# Editing a nanobody against a DUF4232 domain

The starting design is a 117-residue nanobody (VHH) that lies across a patch of strands and loops on a DUF4232 domain-containing protein from Microbacteriaceae. Every structure and outcome here comes from computation, and none has been confirmed by experiment.

Target sequence: MAAVTGSRAARLDAAAENARANGHTLGSVPDPDVPVTPPPTIAPAAAEPAADWCTPDQAALLLGDSDAAMGHRTLSIQAMNFTDSPCTLSGYPDLAFADESGSALDVTLVPGGTFMTTDEGPVPIVVPAGGYAIARLGWGAMATADVPTTYTLYAALYPGLVRGSWPSTLDIVAGGEVSVTAWSLTDASPDPQP

Starting nanobody: QVQLQESGGGLVQAGGSLRLSCAASGSILDFQLMGWYRQAPGKQRELVAVIYFGRTFYADSVKGRFTISRDNAKNTVYLQMDSLRPEDTAVYYCNAIPYMSVSEQYWGQGTQVTVSS

This is the structural model for those sequences.
């Protein structure tokens, strides 16, 4: 169980730590003269999750390792099961992106791998107690114009959950594409370099 | 360069309490997760508690008895252990995961907790 009641200072400290690492505080303050339309806190889900699906009280989303090659970027996301019981994940993480003002970016999510990532496909997986699942984002990072970029990553284990937010200065731009792999227990290596 | 230093272990009677501390030192690091694991002789290391963006996770065996907390200003995580039992006897290890790097996790050297019946 996630206990938020006795830990107000820890919650504030964690949020400040995230903001500092990615410049969130500097770029997240809304300009009152410009309308801000943040991403929805919950994306619609097609169906109720099954009883054995991982919940936010069982699994934590962590931003994992990044990599870069030949103008391409990757970022892993882990769902770590911190309970004594296995739970199920299926499909793709729910993702959204916001610019420096906090407004949602128009970014197209494309299921699948890239030359740096491998998509095992959206099959149900069982995340063991104390284990984790991994998904990977991939995108081309050769922005050369004054196009808004990502300052906040929003994510959830799957649609229908409240999204967490991570201050993340990423060179994912408005109008861009991000490939995303399904949840997998396999930490597949990138495909050979082009 | 980053080091985790545990303290607060020792010998305690069943039903007693201990408070473990783990301070991170070295370069300034942002940690997205800090936590405690334990390992009894002949057993695998197991999760005790983690704290993650103001959320906490506890192993079922310690829920209601142990409380994890964090002081980000000091880069320190605490484990308050109440109602201790002989089966809580183990070496307790501090763990920290940096922001945007799960492969560069940090571990302390461990502190012994012994609960006598």
């Amino acid at each position: 169980m996630a206990a938020v009641t006795g830990s107000r200072a820890a919650r504030l400290d964690a949020a400040a730590e995230n903001a500092r690492a990615n410049g969130h505080t500097l770029g997240s303050v809304p300009d009152p003269d410009v309308p801000v339309t943040p991403p929805p806190t919950i994306a619609p889900a097609a169906a109720e999750p099954a009883a054995d699906w991982c919940t936010p009280d069982q699994a934590a989303l962590l931003l994992g390792d990044s990599d870069a090659a030949m103008g391409h970027r990757t970022l892993s996301i882990q769902a770590m099961n911190f309970t004594d019981s296995p739970c199920t994940l299926s499909g793709y993480p729910d993702l959204a992106f916001a610019d420096e003002s906090g407004s949602a970016l128009d970014v197209t999510l494309v299921p699948g791998g890239t030359f740096m990532t491998t998509d095992e496909g959206p099959v149900p997986i069982v995340v063991p107690a104390g284990g984790y699942a991994i998904a990977r984002l991939g995108w081309g990072a050769m922005a050369t114009a004054d196009v808004p970029t990502t300052y906040t990553l929003y994510a959830a284990l799957y649609p229908g959950l409240v999204r967490g937010s991570w201050p993340s200065t990423l060179d994912i731009v408005a109008g861009g594409e991000v490939s995303v792999t399904a949840w997998s227990l396999t930490d597949a290596s990138p495909d050979p370099q082009p | 360069q980053v080091q985790l230093q545990e303290s607060g272990g020792g010998l305690v009677q069943a039903g007693g309490s201990l408070r473990l501390s783990c301070a991170a030192s070295g370069s300034i690091l942002d940690f997205q997760l800090m936590g405690w694991y334990r390992q009894a002789p002949g057993k695998q290391r197991e999760l005790v508690a983690v704290i993650y963006f103001g959320r906490t996770f506890y192993a079922d065996s310690v829920k209601g008895r142990f409380t994890i907390s964090r002081d980000n200003a000091k880069n320190t995580v605490y484990l308050q252990m109440d109602s201790l039992r002989p089966e809580d006897t183990a070496v307790y290890y501090c763990n920290a995961i940096p922001y945007m790097s799960v492969s560069e996790q940090y571990w302390g050297q461990g502190t012994q907790v012994t609960v006598s019946s």

Residues are numbered sequentially along each chain, not by an antibody scheme. The nanobody's CDR1 sits over target Leu62, with Leu33 also reaching target Phe82. In CDR2, Tyr52 lies along target Ala60 to Leu62, Phe53 meets target Trp166, and Arg55 forms a salt bridge with target Asp57. CDR3 covers target Leu63 to Asp65, where the nanobody's Ser101 and Ser103 make hydrogen bonds. Each step edits the running best and is compared with it.

## L33F and F53N

The L33F and F53N variant is predicted to bind far better. In CDR1, Leu33 touched target Leu62 and Phe82; the phenylalanine keeps both and adds Ala60 and Met80, as if the larger ring fills out a hydrophobic patch. In CDR2, Asn53 still rests against target Trp166.

The pose also shifts. The nanobody's Tyr52 now meets target Phe82 and hydrogen-bonds to the backbone of Pro56 and Ala59, while CDR3 loses hydrogen bonds to target Ser168 and Asp65. The credit cannot be divided between the edits, and both are carried forward.

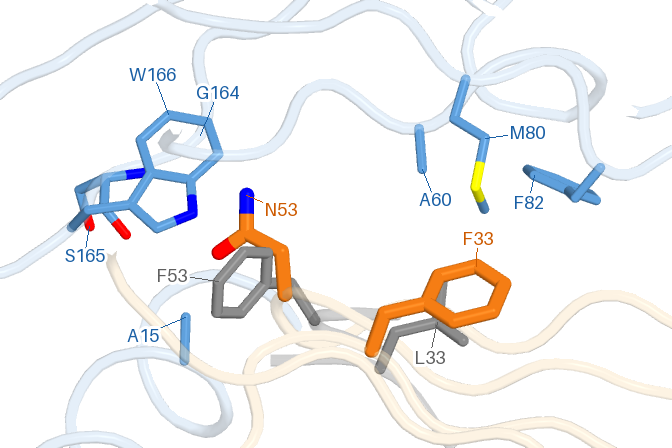
L33F and F53N near target Ala60, Met80, Phe82 and Trp166, with old side chains in gray, new ones in orange and target residues in blue. These views use one predicted model apiece and draw its polar contacts as dashes; the text goes by what most predictions agree on, which may be fewer bonds.

## R55V, F57L and Y99R

Relative to the running best, R55V, F57L and Y99R weaken the predicted association. In CDR2, Val55 loses the arginine's contact with target Pro56, while Leu57 keeps the phenylalanine's partners, target Asp57 and Phe82. In CDR3, Arg99 lies against target Leu63 instead of Trp166, and the nanobody's Gln32 also picks up Leu63. Lost packing on the proline or the tryptophan could explain the decline. The edits are dropped.

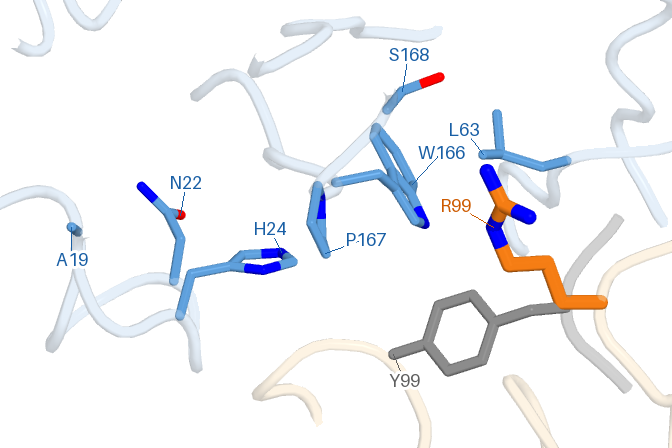
Y99R with target Leu63, Trp166, Pro167 and Ser168.

## M100F

With M100F, the complex is expected to form about as readily. Met100 in CDR3 touches target Leu63. The phenylalanine keeps that contact, adds a main-chain hydrogen bond to the same residue, and reaches target Leu75 and Ser168. The nanobody's Trp107 also meets target Pro192. These extra contacts bring no clear gain, and methionine stays.

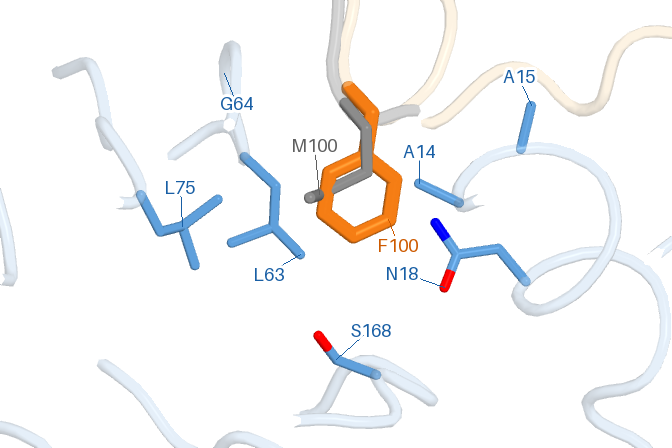
M100F among target Leu63, Leu75 and Ser168.

## L29K, F33W and I97L

L29K, F33W and I97L seem to hurt predicted binding badly, and the variant cannot be placed reliably on the target. Leu29 in CDR1 had no lasting contact, but Phe33 and CDR3's Ile97 both lay against target Leu62 and Met80. A bulkier indole beside a differently branched side chain may overcrowd that shared patch, though any of the edits could be responsible. None is kept.

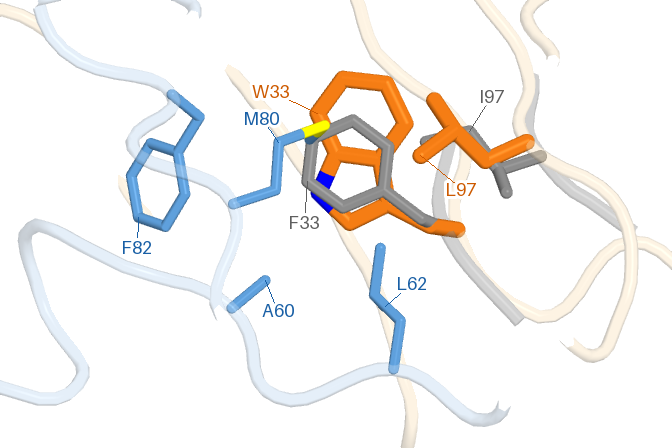
F33W and I97L laid onto the earlier pose, beside target Ala60, Leu62, Met80 and Phe82.

## S101R, V102A and S103E

The predicted affinity with S101R, V102A and S103E exceeds that of the running best. These CDR3 serines had only grazed the target since the pose shifted. Now Arg101 and Ala102 both form main-chain hydrogen bonds with target Leu63, and the alanine keeps the valine's contacts with target Leu62 and Gln78, giving up Gly64.

Glu103 lies over target Gly64 and Asp65, hydrogen-bonding to the Asp65 backbone and to Ser76. It brings a negative charge close to that aspartate, but closer pairing of the loop with the target strand plausibly outweighs the repulsion. All three edits are carried forward.

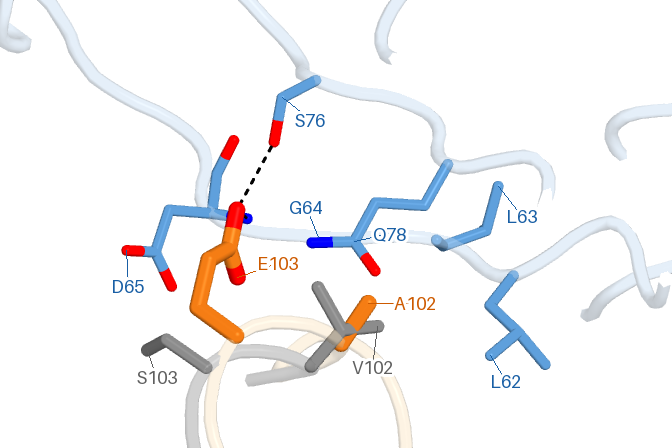
V102A and S103E along target Leu62 to Asp65, with Ser76 and Gln78.

## Y99V and M100V

The Y99V and M100V variant is computed to be far worse. Tyr99 in CDR3 lay against target Trp166 and Pro167 and hydrogen-bonded to the proline's backbone; the short valine makes no lasting contact. Val100 still touches target Leu63, so the tyrosine looks the likelier loss, as the earlier set containing Y99R also suggests. Both edits are discarded.

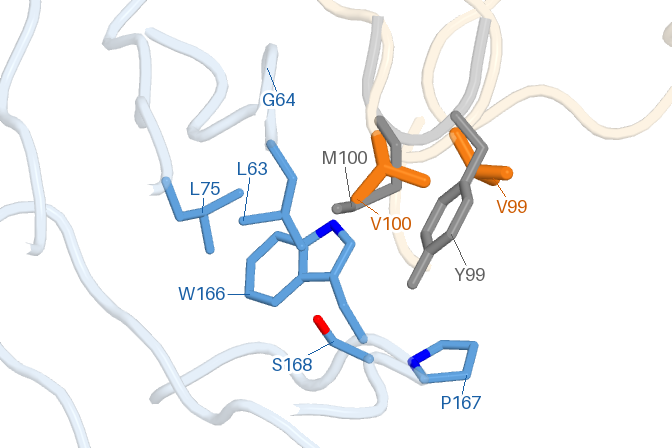
Y99V and M100V near target Leu63, Trp166 and Pro167.

## F57P

Compared with the running best, F57P strengthens the modelled association. The CDR2 proline touches target Asp57 and Phe82, just as the phenylalanine did, so the contacts do not explain the gain. Proline may help by restraining the backbone, but that is conjecture. The edit is carried forward.

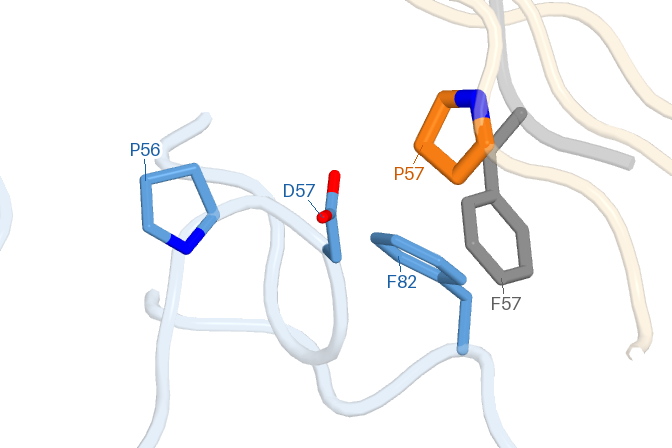
F57P beside target Pro56, Asp57 and Phe82.

## F33L, Y52V and N53F

With F33L, Y52V and N53F, the complex is predicted to form far less readily, and no dependable pose emerges. Two edits restore starting residues, replacing Phe33 on the hydrophobic patch and Asn53 against target Gly164 and Trp166. The third removes Tyr52, which covered target Ala60 and Phe82 and bonded to the backbone of Pro56 and Ala59. The starting design docked with Leu33 and Phe53, which casts suspicion on the valine. The running best stands.

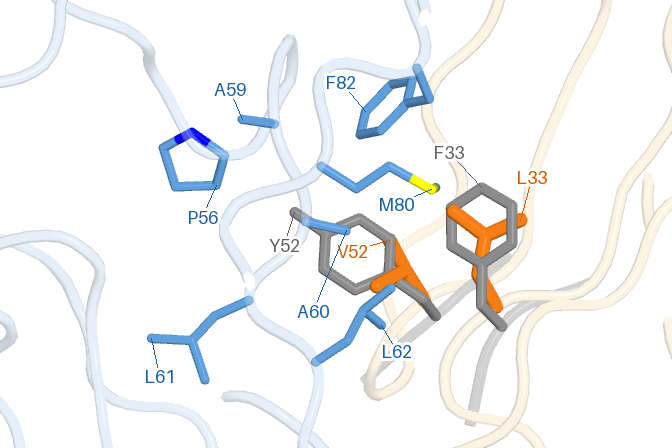
Y52V and F33L laid onto the earlier pose, with target Pro56, Ala59, Ala60, Leu62, Met80 and Phe82.

## D30E and V50A

D30E and V50A appear to hurt binding in the prediction. CDR1 position 30 makes no lasting contact with either acid, whereas shortening Val50 in CDR2 removes its contact with target Phe82.

The pose moves, and the framework lets go of that target loop: Tyr37 loses its hydrogen bond to the Phe82 backbone, and Leu47 leaves Thr83 and Asp84. The nanobody's Gln105 gains a hydrogen bond to target Tyr132, evidently too little to compensate. Val50 may help seat the framework, and neither edit is kept.

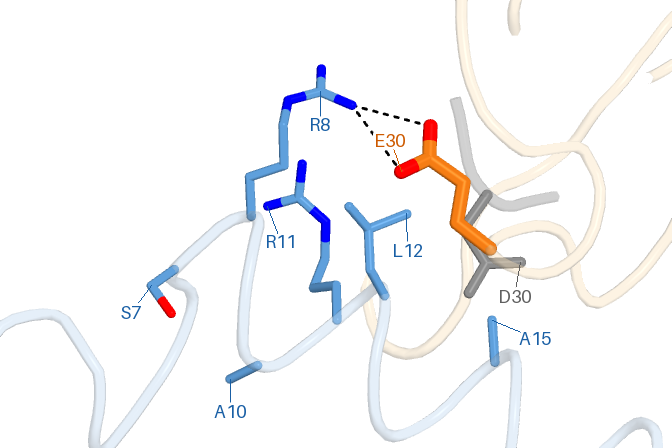
D30E with target Arg8, Arg11, Leu12 and Ala15.

## F33L and M100F

The expected affinity with F33L and M100F trails that of the running best. Leu33 holds only target Leu62, giving up Ala60, Met80 and Phe82, and framework Leu47 again leaves target Thr83 and Asp84. Phe100 repeats its earlier contacts, and the nanobody's Glu103 gains a hydrogen bond to target Gln78. Since M100F alone made little difference in an earlier background, losing the ring at 33 is the probable cause. Both edits are dropped.

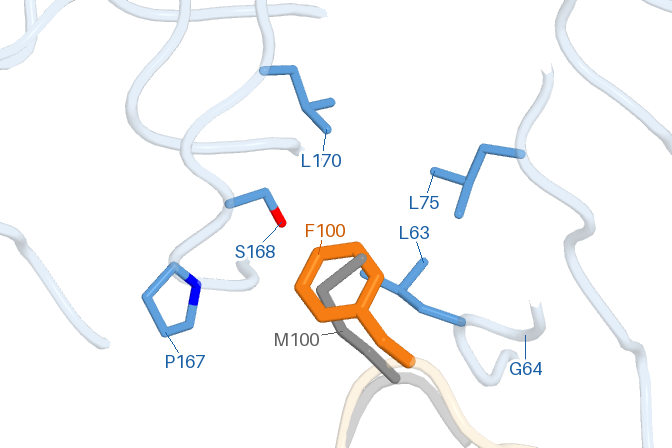
M100F with target Leu63, Leu75, Pro167 and Ser168.

## A102P and E103S

The A102P and E103S variant comes out far worse in the prediction. Proline has no amide hydrogen to donate, and position 102 loses its main-chain bond to target Leu63 and its contact with Leu62, touching Gly64 and Gln78 instead. Ser103 keeps none of the glutamate's contacts. The pose shifts, and framework Leu47 comes away from target Thr83 and Asp84.

Removing the acid next to target Asp65 does not rescue the variant, which suggests that pairing along the strand matters more. The edits are set aside.

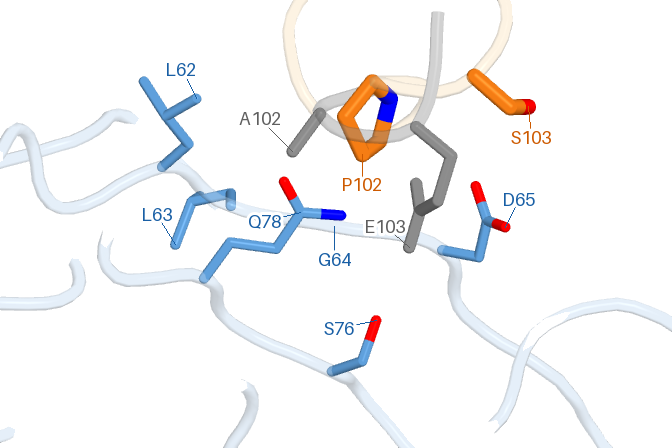
A102P and E103S along target Leu62 to Asp65, with Ser76 and Gln78.

## A102Q

Against the running best, A102Q greatly weakens the predicted association and leaves the docking uncertain. Ala102 sits against target Leu62 and Gln78 while its backbone pairs with Leu63. Alanine and, earlier, valine both fit here, so a long polar side chain probably lacks room. Alanine stays.

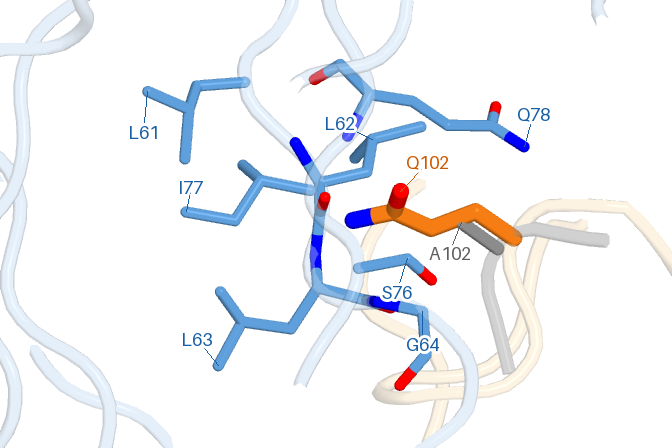
A102Q laid onto the earlier pose, among target Leu62, Leu63, Ser76 and Gln78.

## I97Y and R101G

With I97Y and R101G, the modelled complex forms far less readily and has no trustworthy pose. In CDR3, Ile97 rested on target Met80, where tyrosine may be too bulky. Arg101 bonded to target Leu63 through its backbone, which glycine could also do, though with more flexibility in the loop. The effects cannot be separated, and neither edit is retained.

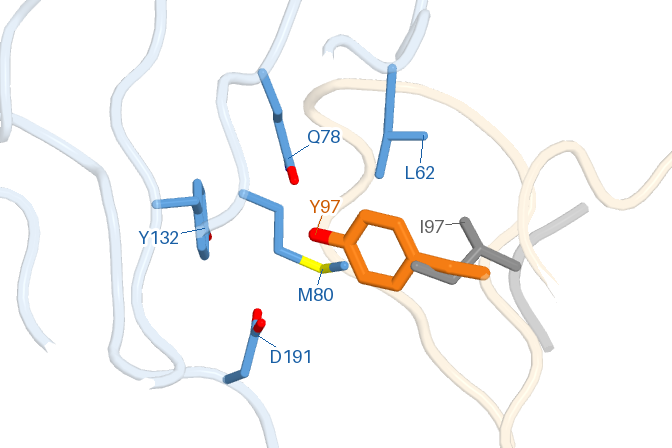
I97Y laid onto the earlier pose, near target Leu62, Gln78, Met80 and Tyr132.

## E103W

E103W seems to do severe harm to predicted binding, with no reliable placement of the nanobody. Tryptophan cannot reproduce the glutamate's polar contacts around target Asp65 and Ser76. Designs with serine here still docked, so the bulk of the ring is probably part of the trouble. Glutamate stays.

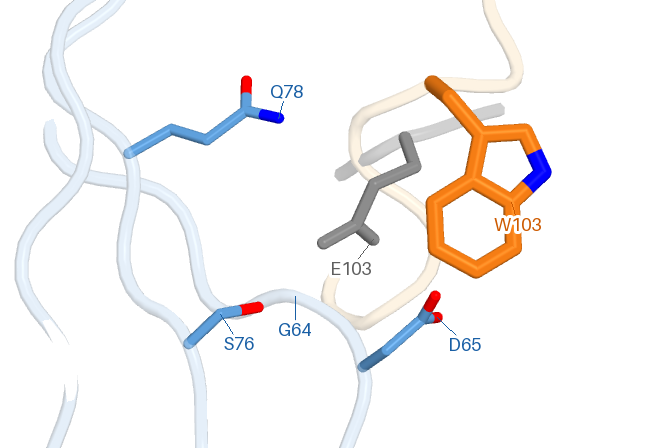
E103W laid onto the earlier pose, beside target Gly64, Asp65, Ser76 and Gln78.

## I97N

The computed affinity with I97N falls far below that of the running best, and the pose is again unresolved. Asparagine would put a polar amide where isoleucine met target Met80. Variants carrying leucine or tyrosine here also fared badly, albeit alongside other edits, so the site may need both the shape and the hydrophobicity of isoleucine. The edit is discarded.

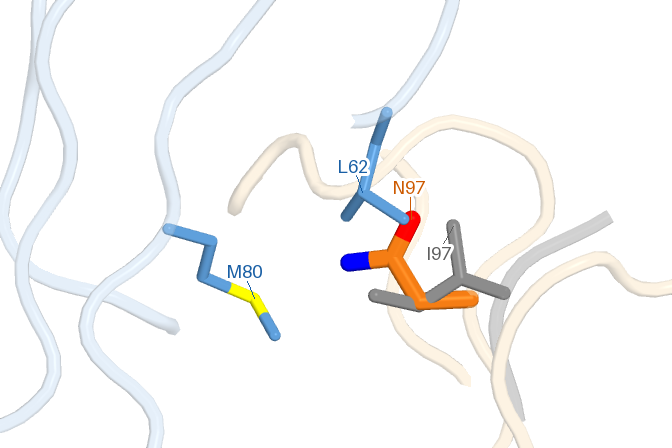
I97N laid onto the earlier pose, next to target Leu62 and Met80.

## D30R and Y52T

The D30R and Y52T variant is predicted to be far worse and finds no convincing pose. Asp30 had no lasting target contact, although reversing its charge could matter indirectly. Threonine, like valine before it, is probably too short to replace Tyr52, which covers target Ala60 and Phe82 while reaching the backbone of Pro56 and Ala59. Neither edit is kept.

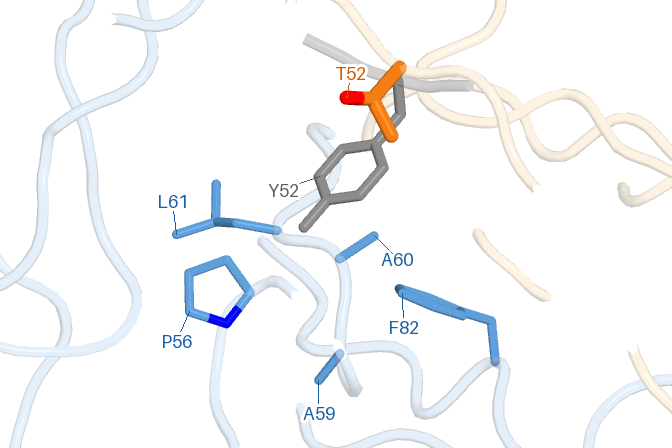
Y52T laid onto the earlier pose, with target Pro56, Ala59, Ala60 and Phe82.

## The overall best design

The best design carries L33F, F53N, F57P, S101R, V102A and S103E. It is predicted to bind far better than the start, with a confidently modelled interface.

Final nanobody: QVQLQESGGGLVQAGGSLRLSCAASGSILDFQFMGWYRQAPGKQRELVAVIYNGRTPYADSVKGRFTISRDNAKNTVYLQMDSLRPEDTAVYYCNAIPYMRAEEQYWGQGTQVTVSS

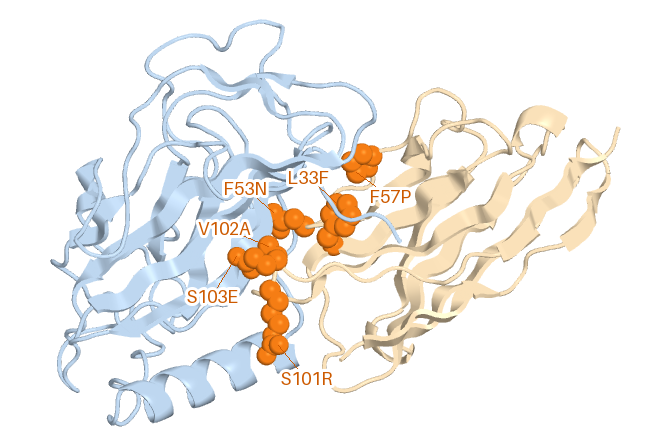
The whole final complex, with the target in pale blue, the nanobody in pale orange and the side chains that differ from the start as orange spheres.

## What this target wants

The predictions favor close hydrophobic cover of target Ala60, Leu62, Met80 and Phe82, supplied by the nanobody's Phe33, Val50 and Ile97, with framework Tyr37 and Leu47 holding the Phe82 loop. They favor tyrosines at nanobody positions 52 and 99, where a ring can pack while a hydroxyl reaches the target backbone. In CDR3 they favor main-chain pairing with target Leu63, a small residue at 102, and glutamate at 103 reaching target Ser76 and the Asp65 backbone. Proline is preferred to phenylalanine at 57, and position 100 accepts methionine or phenylalanine.

The clearest things to avoid, each shown by a single edit, are asparagine at 97, glutamine at 102 and tryptophan at 103. Combined edits also argue against shrinking 33, 50, 52 or 99, and against proline at 102. Added contacts alone do not guarantee better predicted binding.